# Shaping a minibinder for a Mor domain protein

The starting design is a 72-residue minibinder that lays its first and third helices against a Mor transcription activator domain-containing protein from Rhodocyclales. Nothing here is measured: every structure and outcome is computed.

Target sequence: MALMLDDDYPEILASVANAAYAWMTEHLKLDHQPAAEAAFAIAEAVRTEVGGAYEYIPKGQTWVLSRRDREIYAKFRGDNYRQLARDFHLSEMRVRQIVDRCRAADIKSRQTGLF

Starting design: QSLYARILIAAIRAVIKLAEKGGADPKDVEELYRMLDELENGEEDDDEDEAIDRYADLFLMALEELAAVYRR

The predicted pose of the binder on its target:
């Protein structure tokens, strides 16, 4: 379940809020309502701190927060979802979601970076 | 200091402040602020990705503390 944010909310800040929300509810098992309130407060604090400078971040930038998720992606070899699920104590579906998210972030970073 | 790092630092500070307001153990709050201070005031890293990893890890640690507060 994604947070209910205004469609005009800055994409990178929404990404921060959604990442925090997902981690708190899925990994830390926090109730959805307090998690949503915390995620929104975090995003608003970031918005205040950076004062609009977030507009220099490429659209579509995906925030990959977890060292675990980065390690899973680093060990992914194209089809070893079951092994990764066993090794990291996750479902195969969750591993697939993590790999897809990390792959999308990796591809966008390479496509939008300077050469 | 990259803009991405600035975003992570602001997020970490917000989480610690929420945990503190919620009644988190003062020793745990102090440790989180200490770790953040070390990352913010450390020498510039040679690798931006390593710096981002350290901030991201601290963010998740702070979220753990916040969730622990809310579970009580």
């Amino acid at each position: 379940m994604a947070l209910m944010l205004d469609d005009d909310y800055p994409e990178i800040l929404a990404s921060v809020a959604n990442a925090a929300y997902a981690w708190m509810t899925e990994h830390l098992k926090l109730d959805h309502q307090p998690a949503a309130e915390a995620a929104f407060a975090i995003a608003e604090a970031v918005r205040t701190e950076v004062g609009g400078a977030y507009e220099y971040i490429p659209k579509g930038q995906t925030w990959v927060l977890s060292r675990r998720d980065r390690e899973i992606y680093a060990k992914f070899r194209g089809d070893n979802y079951r092994q990764l699920a066993r090794d990291f104590h996750l479902s195969e579906m969750r591993v697939r979601q993590i790999v897809d998210r990390c792959r999308a972030a990796d591809i966008k970073s390479r496509q939008t970076g300077l050469f | 200091q990259s803009l991405y790092a600035r975003i992570l630092i602001a997020a970490i500070r917000a989480v610690i402040k929420l945990a503190e307001k919620g009644g988190a153990d003062p020793k745990d709050v102090e440790e989180l602020y200490r770790m953040l201070d070390e990352l913010e005031n450390g020498e510039e890293d040679d690798d931006e990705d390593e710096a981002i990893d350290r901030y991201a890890d601290l963010f998740l640690m702070a979220l753990e503390e916040l969730a622990a507060v809310y579970r009580r």

On helix 1, Ile7 rests against target Ile12, Val46 and Trp63, while Ala14 and Val15 cover target Ile42. On helix 3, Phe59, Leu60 and Leu63 meet a hydrophobic patch around target Ala20, Trp23 and Leu65.

Residues belong to the binder unless marked as the target's. Each candidate is made from, and compared with, the parent sequence, meaning the best design so far.

## 1. Leu66→Glu

Q: What does a charge at position 66 of helix 3 do?

A: Predicted binding is far weaker with Leu66→Glu, and no reliable pose emerges. Leucine grazes target Met24 and Ala38, nonpolar neighbors that probably cannot compensate a carboxylate for lost water.

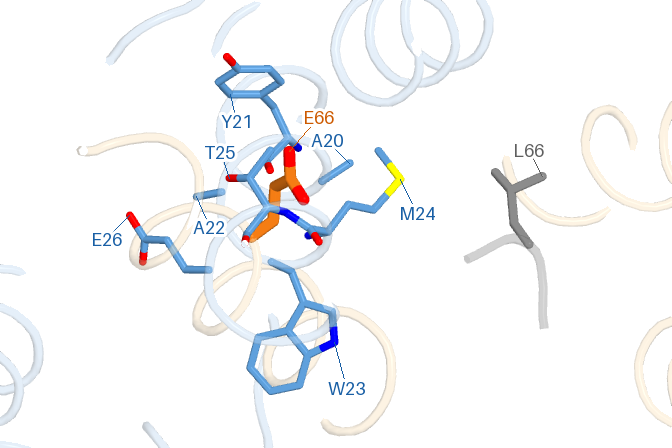
Leu66→Glu overlaid on the parent's pose, with the old side chain gray, the new one orange and target residues, including Trp23 and Met24, blue. The close-ups each come from a single predicted structure, whose polar contacts are dashed; the text goes by what most predictions agree on, which may be fewer bonds.

## 2. Ala11→Val

Q: How does a branched side chain fare at position 11 of helix 1?

A: Ala11→Val is computed to be highly unfavorable. Alanine skims target Val16, Ile42 and Val46. Valine presses on target Ile42, while salt bridges to target Arg67 and Arg70 disappear, suggesting that the added bulk unsettles the fit.

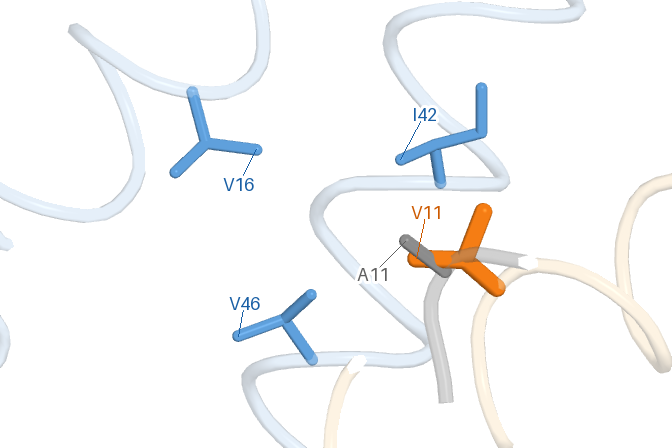
Ala11→Val beside target Val16, Ile42 and Val46.

## 3. Leu3→Phe/Leu60→Tyr

Q: What if each contacting helix gains an aromatic ring?

A: Predicted affinity is higher with Leu3→Phe/Leu60→Tyr, which becomes the parent sequence. Position 3 keeps target Tyr54 and trades target Ala53 and Ile57 for Ile12 and Glu55. Position 60 keeps target Trp23 and Leu65 and trades target Ser66 for Arg101. The broader rings may outweigh the loss of salt bridges from Asp53 and Asp57, but neither can be credited alone.

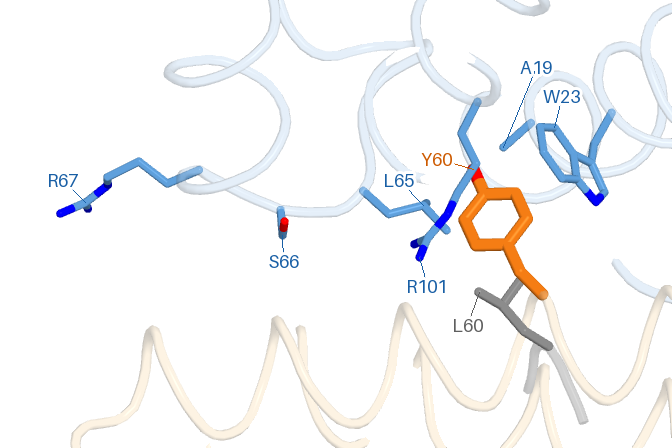
Leu60→Tyr among target Trp23, Leu65, Ser66 and Arg101.

## 4. Ala56→Ser/Glu64→Asp

Q: What do a hydroxyl and a shorter acid do on helix 3?

A: Ala56→Ser/Glu64→Asp leaves predicted binding about level and is not kept. Alanine's packing against target Leu65 gives way to a faint contact with target Val64. Asp64 hydrogen-bonds to target Trp23, whereas glutamate only brushes target Leu28.

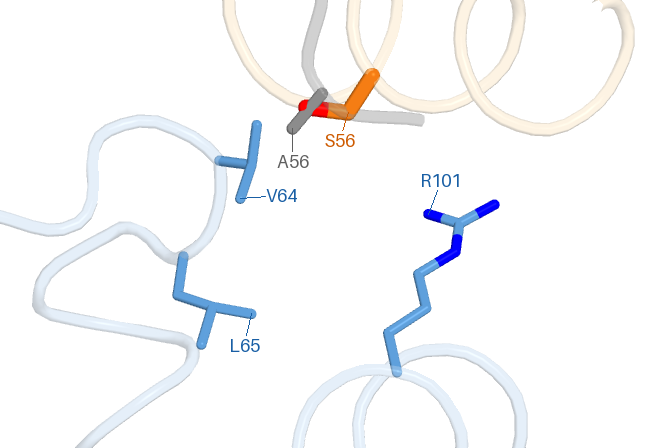
Ala56→Ser near target Val64, Leu65 and Arg101.

## 5. Ile7→Leu

Q: Does the branch point matter at position 7?

A: Predicted affinity hardly moves with Ile7→Leu, so the parent sequence stays. Leucine retains target Ile12 but exchanges target Val46 and Val50 for Trp63, apparently an even trade of hydrophobic surfaces.

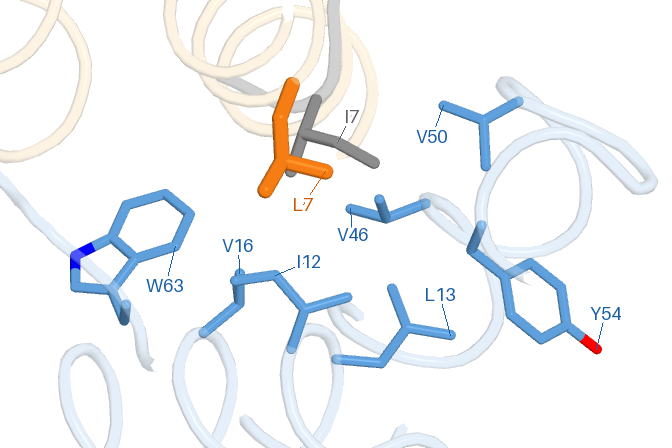
Ile7→Leu among target Ile12, Val46, Val50 and Trp63.

## 6. Ala67→His/Arg71→Phe

Q: How do rings fare at the end of helix 3?

A: Ala67→His/Arg71→Phe is far inferior by the score and has no dependable pose. In the parent sequence, Ala67 nestles against target Leu28 and Leu30, and Arg71 hydrogen-bonds to the backbone of target Leu28. Histidine may crowd the site, and phenylalanine's side chain cannot make that bond. Either could be responsible.

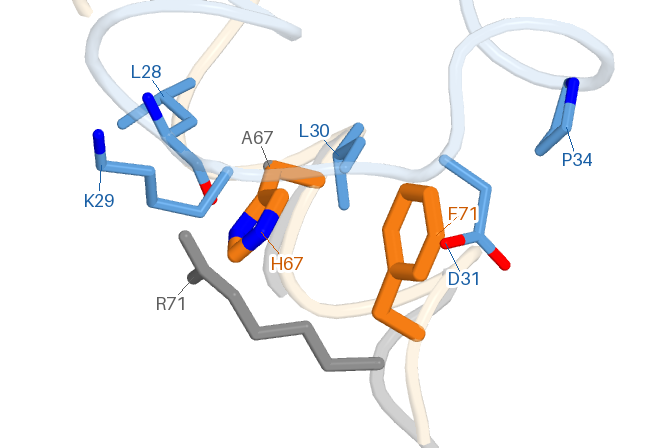
Ala67→His/Arg71→Phe overlaid on the parent's pose, near target Leu28 and Leu30.

## 7. Ile7→Val

Q: What if position 7 loses a carbon?

A: Ile7→Val is computed to be neutral and is set aside. Valine still meets target Ile12 and Val46 but falls short of target Val50, a contact that seems dispensable.

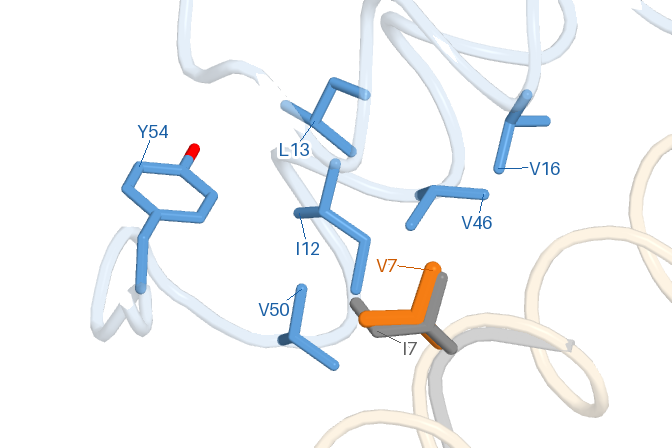
Ile7→Val beside target Ile12, Val46 and Val50.

## 8. Phe59→Trp

Q: What does a larger ring do at position 59?

A: With Phe59→Trp, predicted binding is much the same, and phenylalanine stays. Tryptophan keeps target Ala20 and adds target Trp63 and Val64. Helix 1 meanwhile loses contacts with target Val46, perhaps cancelling the gain.

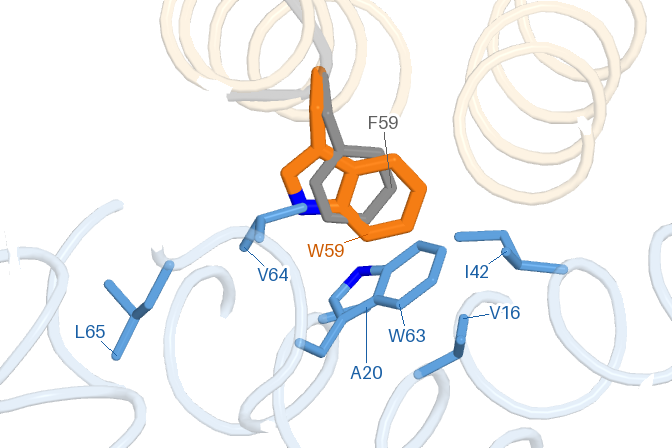
Phe59→Trp among target Ala20, Trp63 and Val64.

## 9. Ala11→Leu/Leu18→Ile

Q: What follows from reshaping the nonpolar face of helix 1?

A: Predicted affinity is lower for Ala11→Leu/Leu18→Ile. Leu11 presses on target Val16 and Val46, which alanine only skims, and Ile18 adds target Ala45 to Ala41 and Ile42. However, the binder shifts, and Ile7 leaves target Ile12 and Val46. Bulk at position 11 is a plausible cause, given candidate 2, though it is not isolated here.

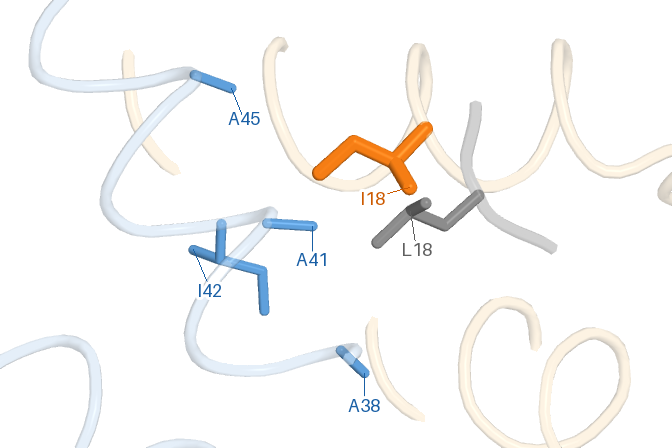
Leu18→Ile beside target Ala41, Ile42 and Ala45.

## 10. Ala56→Ser

Q: How does serine at position 56 behave alone?

A: Ala56→Ser roughly ties by the score and is not adopted. Alanine's packing against target Leu65 fades to a light touch, so it probably contributes little.

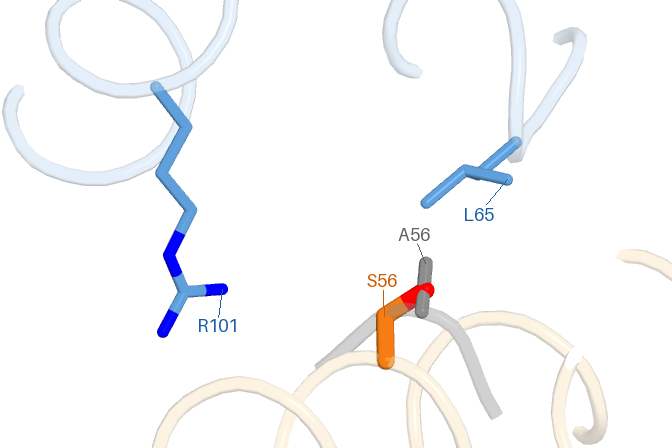
Ala56→Ser near target Leu65 and Arg101.

## 11. Leu18→His/Tyr60→Asp

Q: What if both helices become more polar?

A: Leu18→His/Tyr60→Asp makes predicted binding much weaker. Position 18 moves from target Ala41 and Ile42 to Ala38. Asp60 keeps target Trp23, loses target Leu65 and forms salt bridges with target Arg94 and Arg101, while Asp57 loses its own bridge to the latter. The new charge pairs may not repay the lost packing.

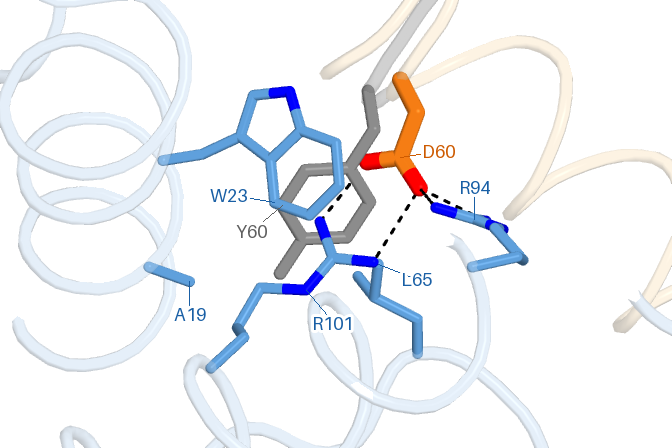
Tyr60→Asp among target Trp23, Leu65, Arg94 and Arg101.

## 12. Met61→Asp

Q: What does an acid do at position 61?

A: Predicted affinity is essentially unchanged by Met61→Asp, and methionine remains. Neither side chain contacts the target consistently, which likely explains the tolerance.

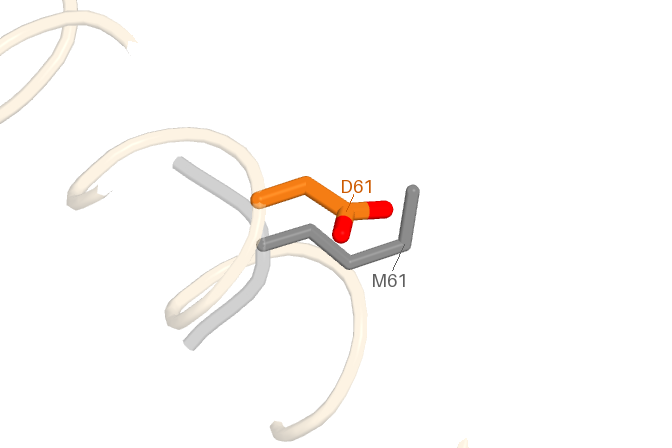
Met61→Asp, with no target residue close enough to draw.

## 13. Tyr60→Lys/Leu63→Met

Q: How do long, flexible side chains fare on helix 3?

A: Tyr60→Lys/Leu63→Met is computed to be very unfavorable, with no trustworthy placement on the target. Lysine may be repelled by target Arg101, tyrosine's packing partner. Methionine could also disturb leucine's fit against target Ala20, Trp23 and Met24.

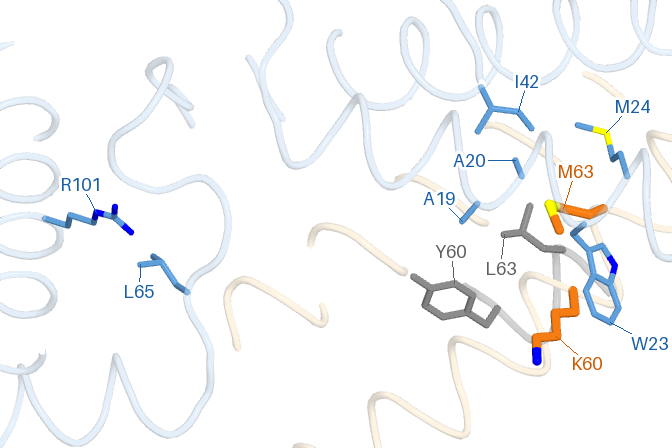
Tyr60→Lys/Leu63→Met near target Trp23, Met24 and Arg101.

## 14. Ala10→Val

Q: What if position 10 grows?

A: Ala10→Val yields similar predicted binding and is not retained. Valine adds target Val50 to Val46 and Glu49, but losses elsewhere, including Arg13's salt bridge to target Glu49, may offset this.

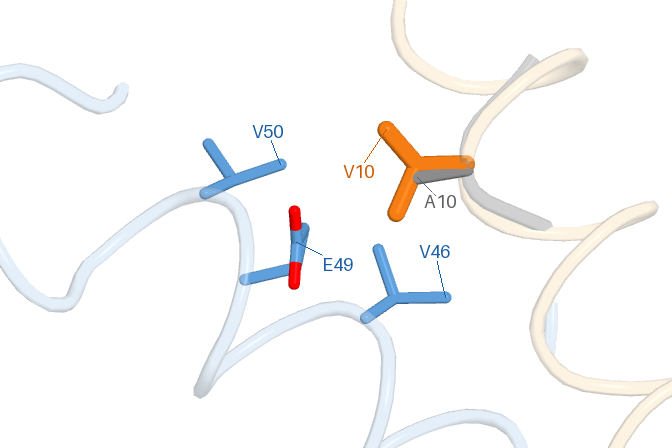
Ala10→Val beside target Val46, Glu49 and Val50.

## 15. Arg71→Lys

Q: Does the choice of basic residue matter at position 71?

A: By the score, Arg71→Lys is about level, so arginine stays. Lysine preserves the hydrogen bond to the backbone of target Leu28 and also leans on target Leu30. Either donor appears to serve.

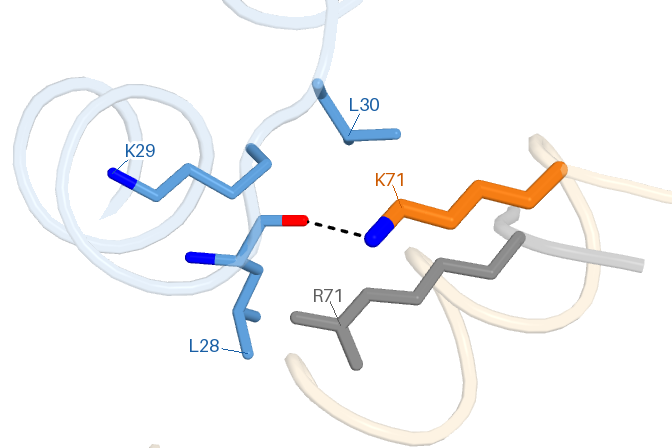
Arg71→Lys beside target Leu28, Lys29 and Leu30.

## 16. Leu8→Phe

Q: What does an aromatic ring do at position 8?

A: Leu8→Phe has little effect on predicted affinity and is not carried forward. Packing moves from target Leu65 to Trp63, and Tyr4 gains hydrogen bonds to the backbone of target Thr62 and Trp63. The contacts do not explain why no benefit follows.

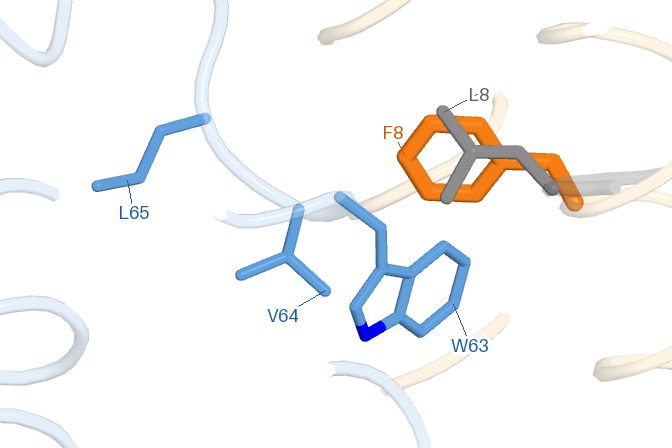
Leu8→Phe near target Trp63, Val64 and Leu65.

## 17. Tyr60→Glu

Q: How does glutamate fare at position 60?

A: Predicted binding holds about steady with Tyr60→Glu, and tyrosine stays. Glutamate keeps target Trp23 but loses target Leu65 and Arg101. The binder shifts, and new contacts, such as Leu66 with target Ile42, may compensate.

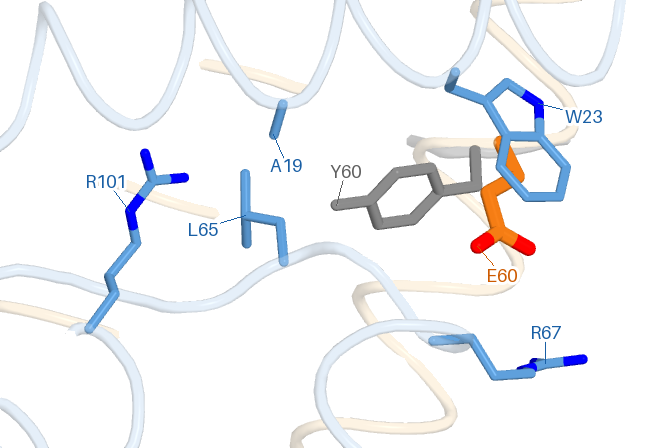
Tyr60→Glu among target Trp23, Leu65 and Arg101.

## 18. Phe59→Leu/Tyr60→Ala

Q: What if two neighboring aromatics become aliphatic?

A: Predicted affinity is far lower for Phe59→Leu/Tyr60→Ala, and its pose is uncertain. The parent's rings cover target Ala20, Trp23, Leu65 and Arg101, so shrinking both probably leaves this patch underfilled.

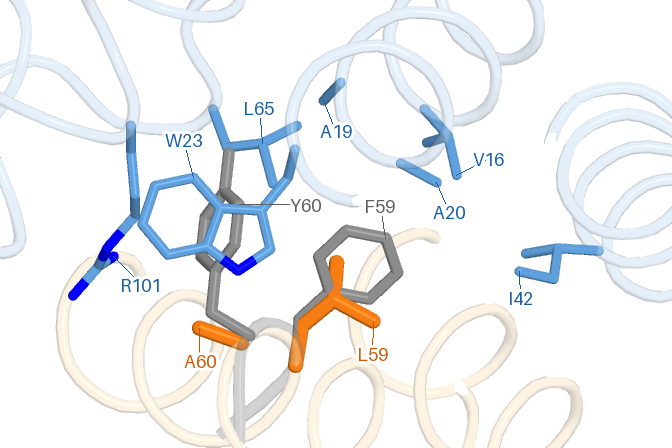
Phe59→Leu/Tyr60→Ala overlaid on the parent's pose, near target Ala20, Trp23 and Leu65.

## 19. Leu66→Val

Q: What does a smaller nonpolar residue do at position 66?

A: Leu66→Val is superior by the score and is kept. Like leucine, valine only grazes target Met24 and Ala38. Leu18 gains target Ala38 while Ala67 loses target Leu30, small changes that do not clearly explain the improvement.

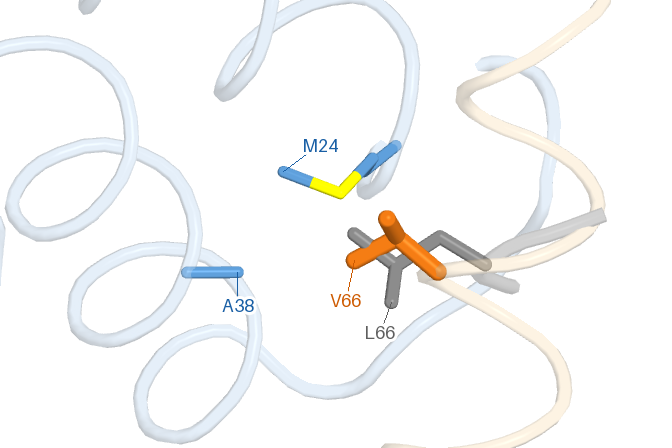
Leu66→Val beside target Met24 and Ala38.

## What this target wants

The best design carries Leu3→Phe/Leu60→Tyr/Leu66→Val, and its predicted binding is far stronger than the starting design's, with a confidently modelled interface.

Final design: QSFYARILIAAIRAVIKLAEKGGADPKDVEELYRMLDELENGEEDDDEDEAIDRYADLFYMALEEVAAVYRR

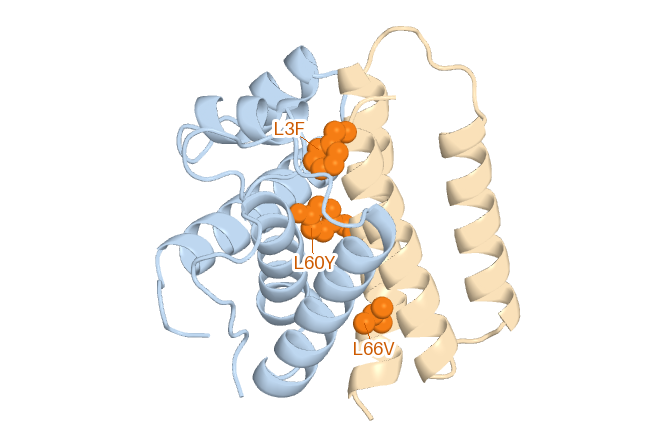
The final complex, with the target pale blue, the binder pale orange and the side chains from Leu3→Phe/Leu60→Tyr/Leu66→Val as orange spheres.

The predictions favor two largely hydrophobic helical faces. On helix 1, Phe3 meets target Tyr54, position 7 accepts isoleucine, leucine or valine against target Ile12, and Ala14, Val15 and Leu18 cover target Ile42. Position 11 does best as alanine.

On helix 3, they favor an aromatic at 59, with Tyr60 and Leu63 over target Trp23, although glutamate is tolerated at 60. Position 66 prefers compact, nonpolar valine. Ala67 and a basic hydrogen-bond donor at 71 suit target Leu28, while Asp49, Asp53 and Asp57 pair with target arginines.

The predictions argue against bulk at 11 and an acid at 66. Judged only as pairs, they also disfavor rings at 67 and 71, histidine at 18 with aspartate at 60, lysine at 60 with methionine at 63, and shrinking both 59 and 60.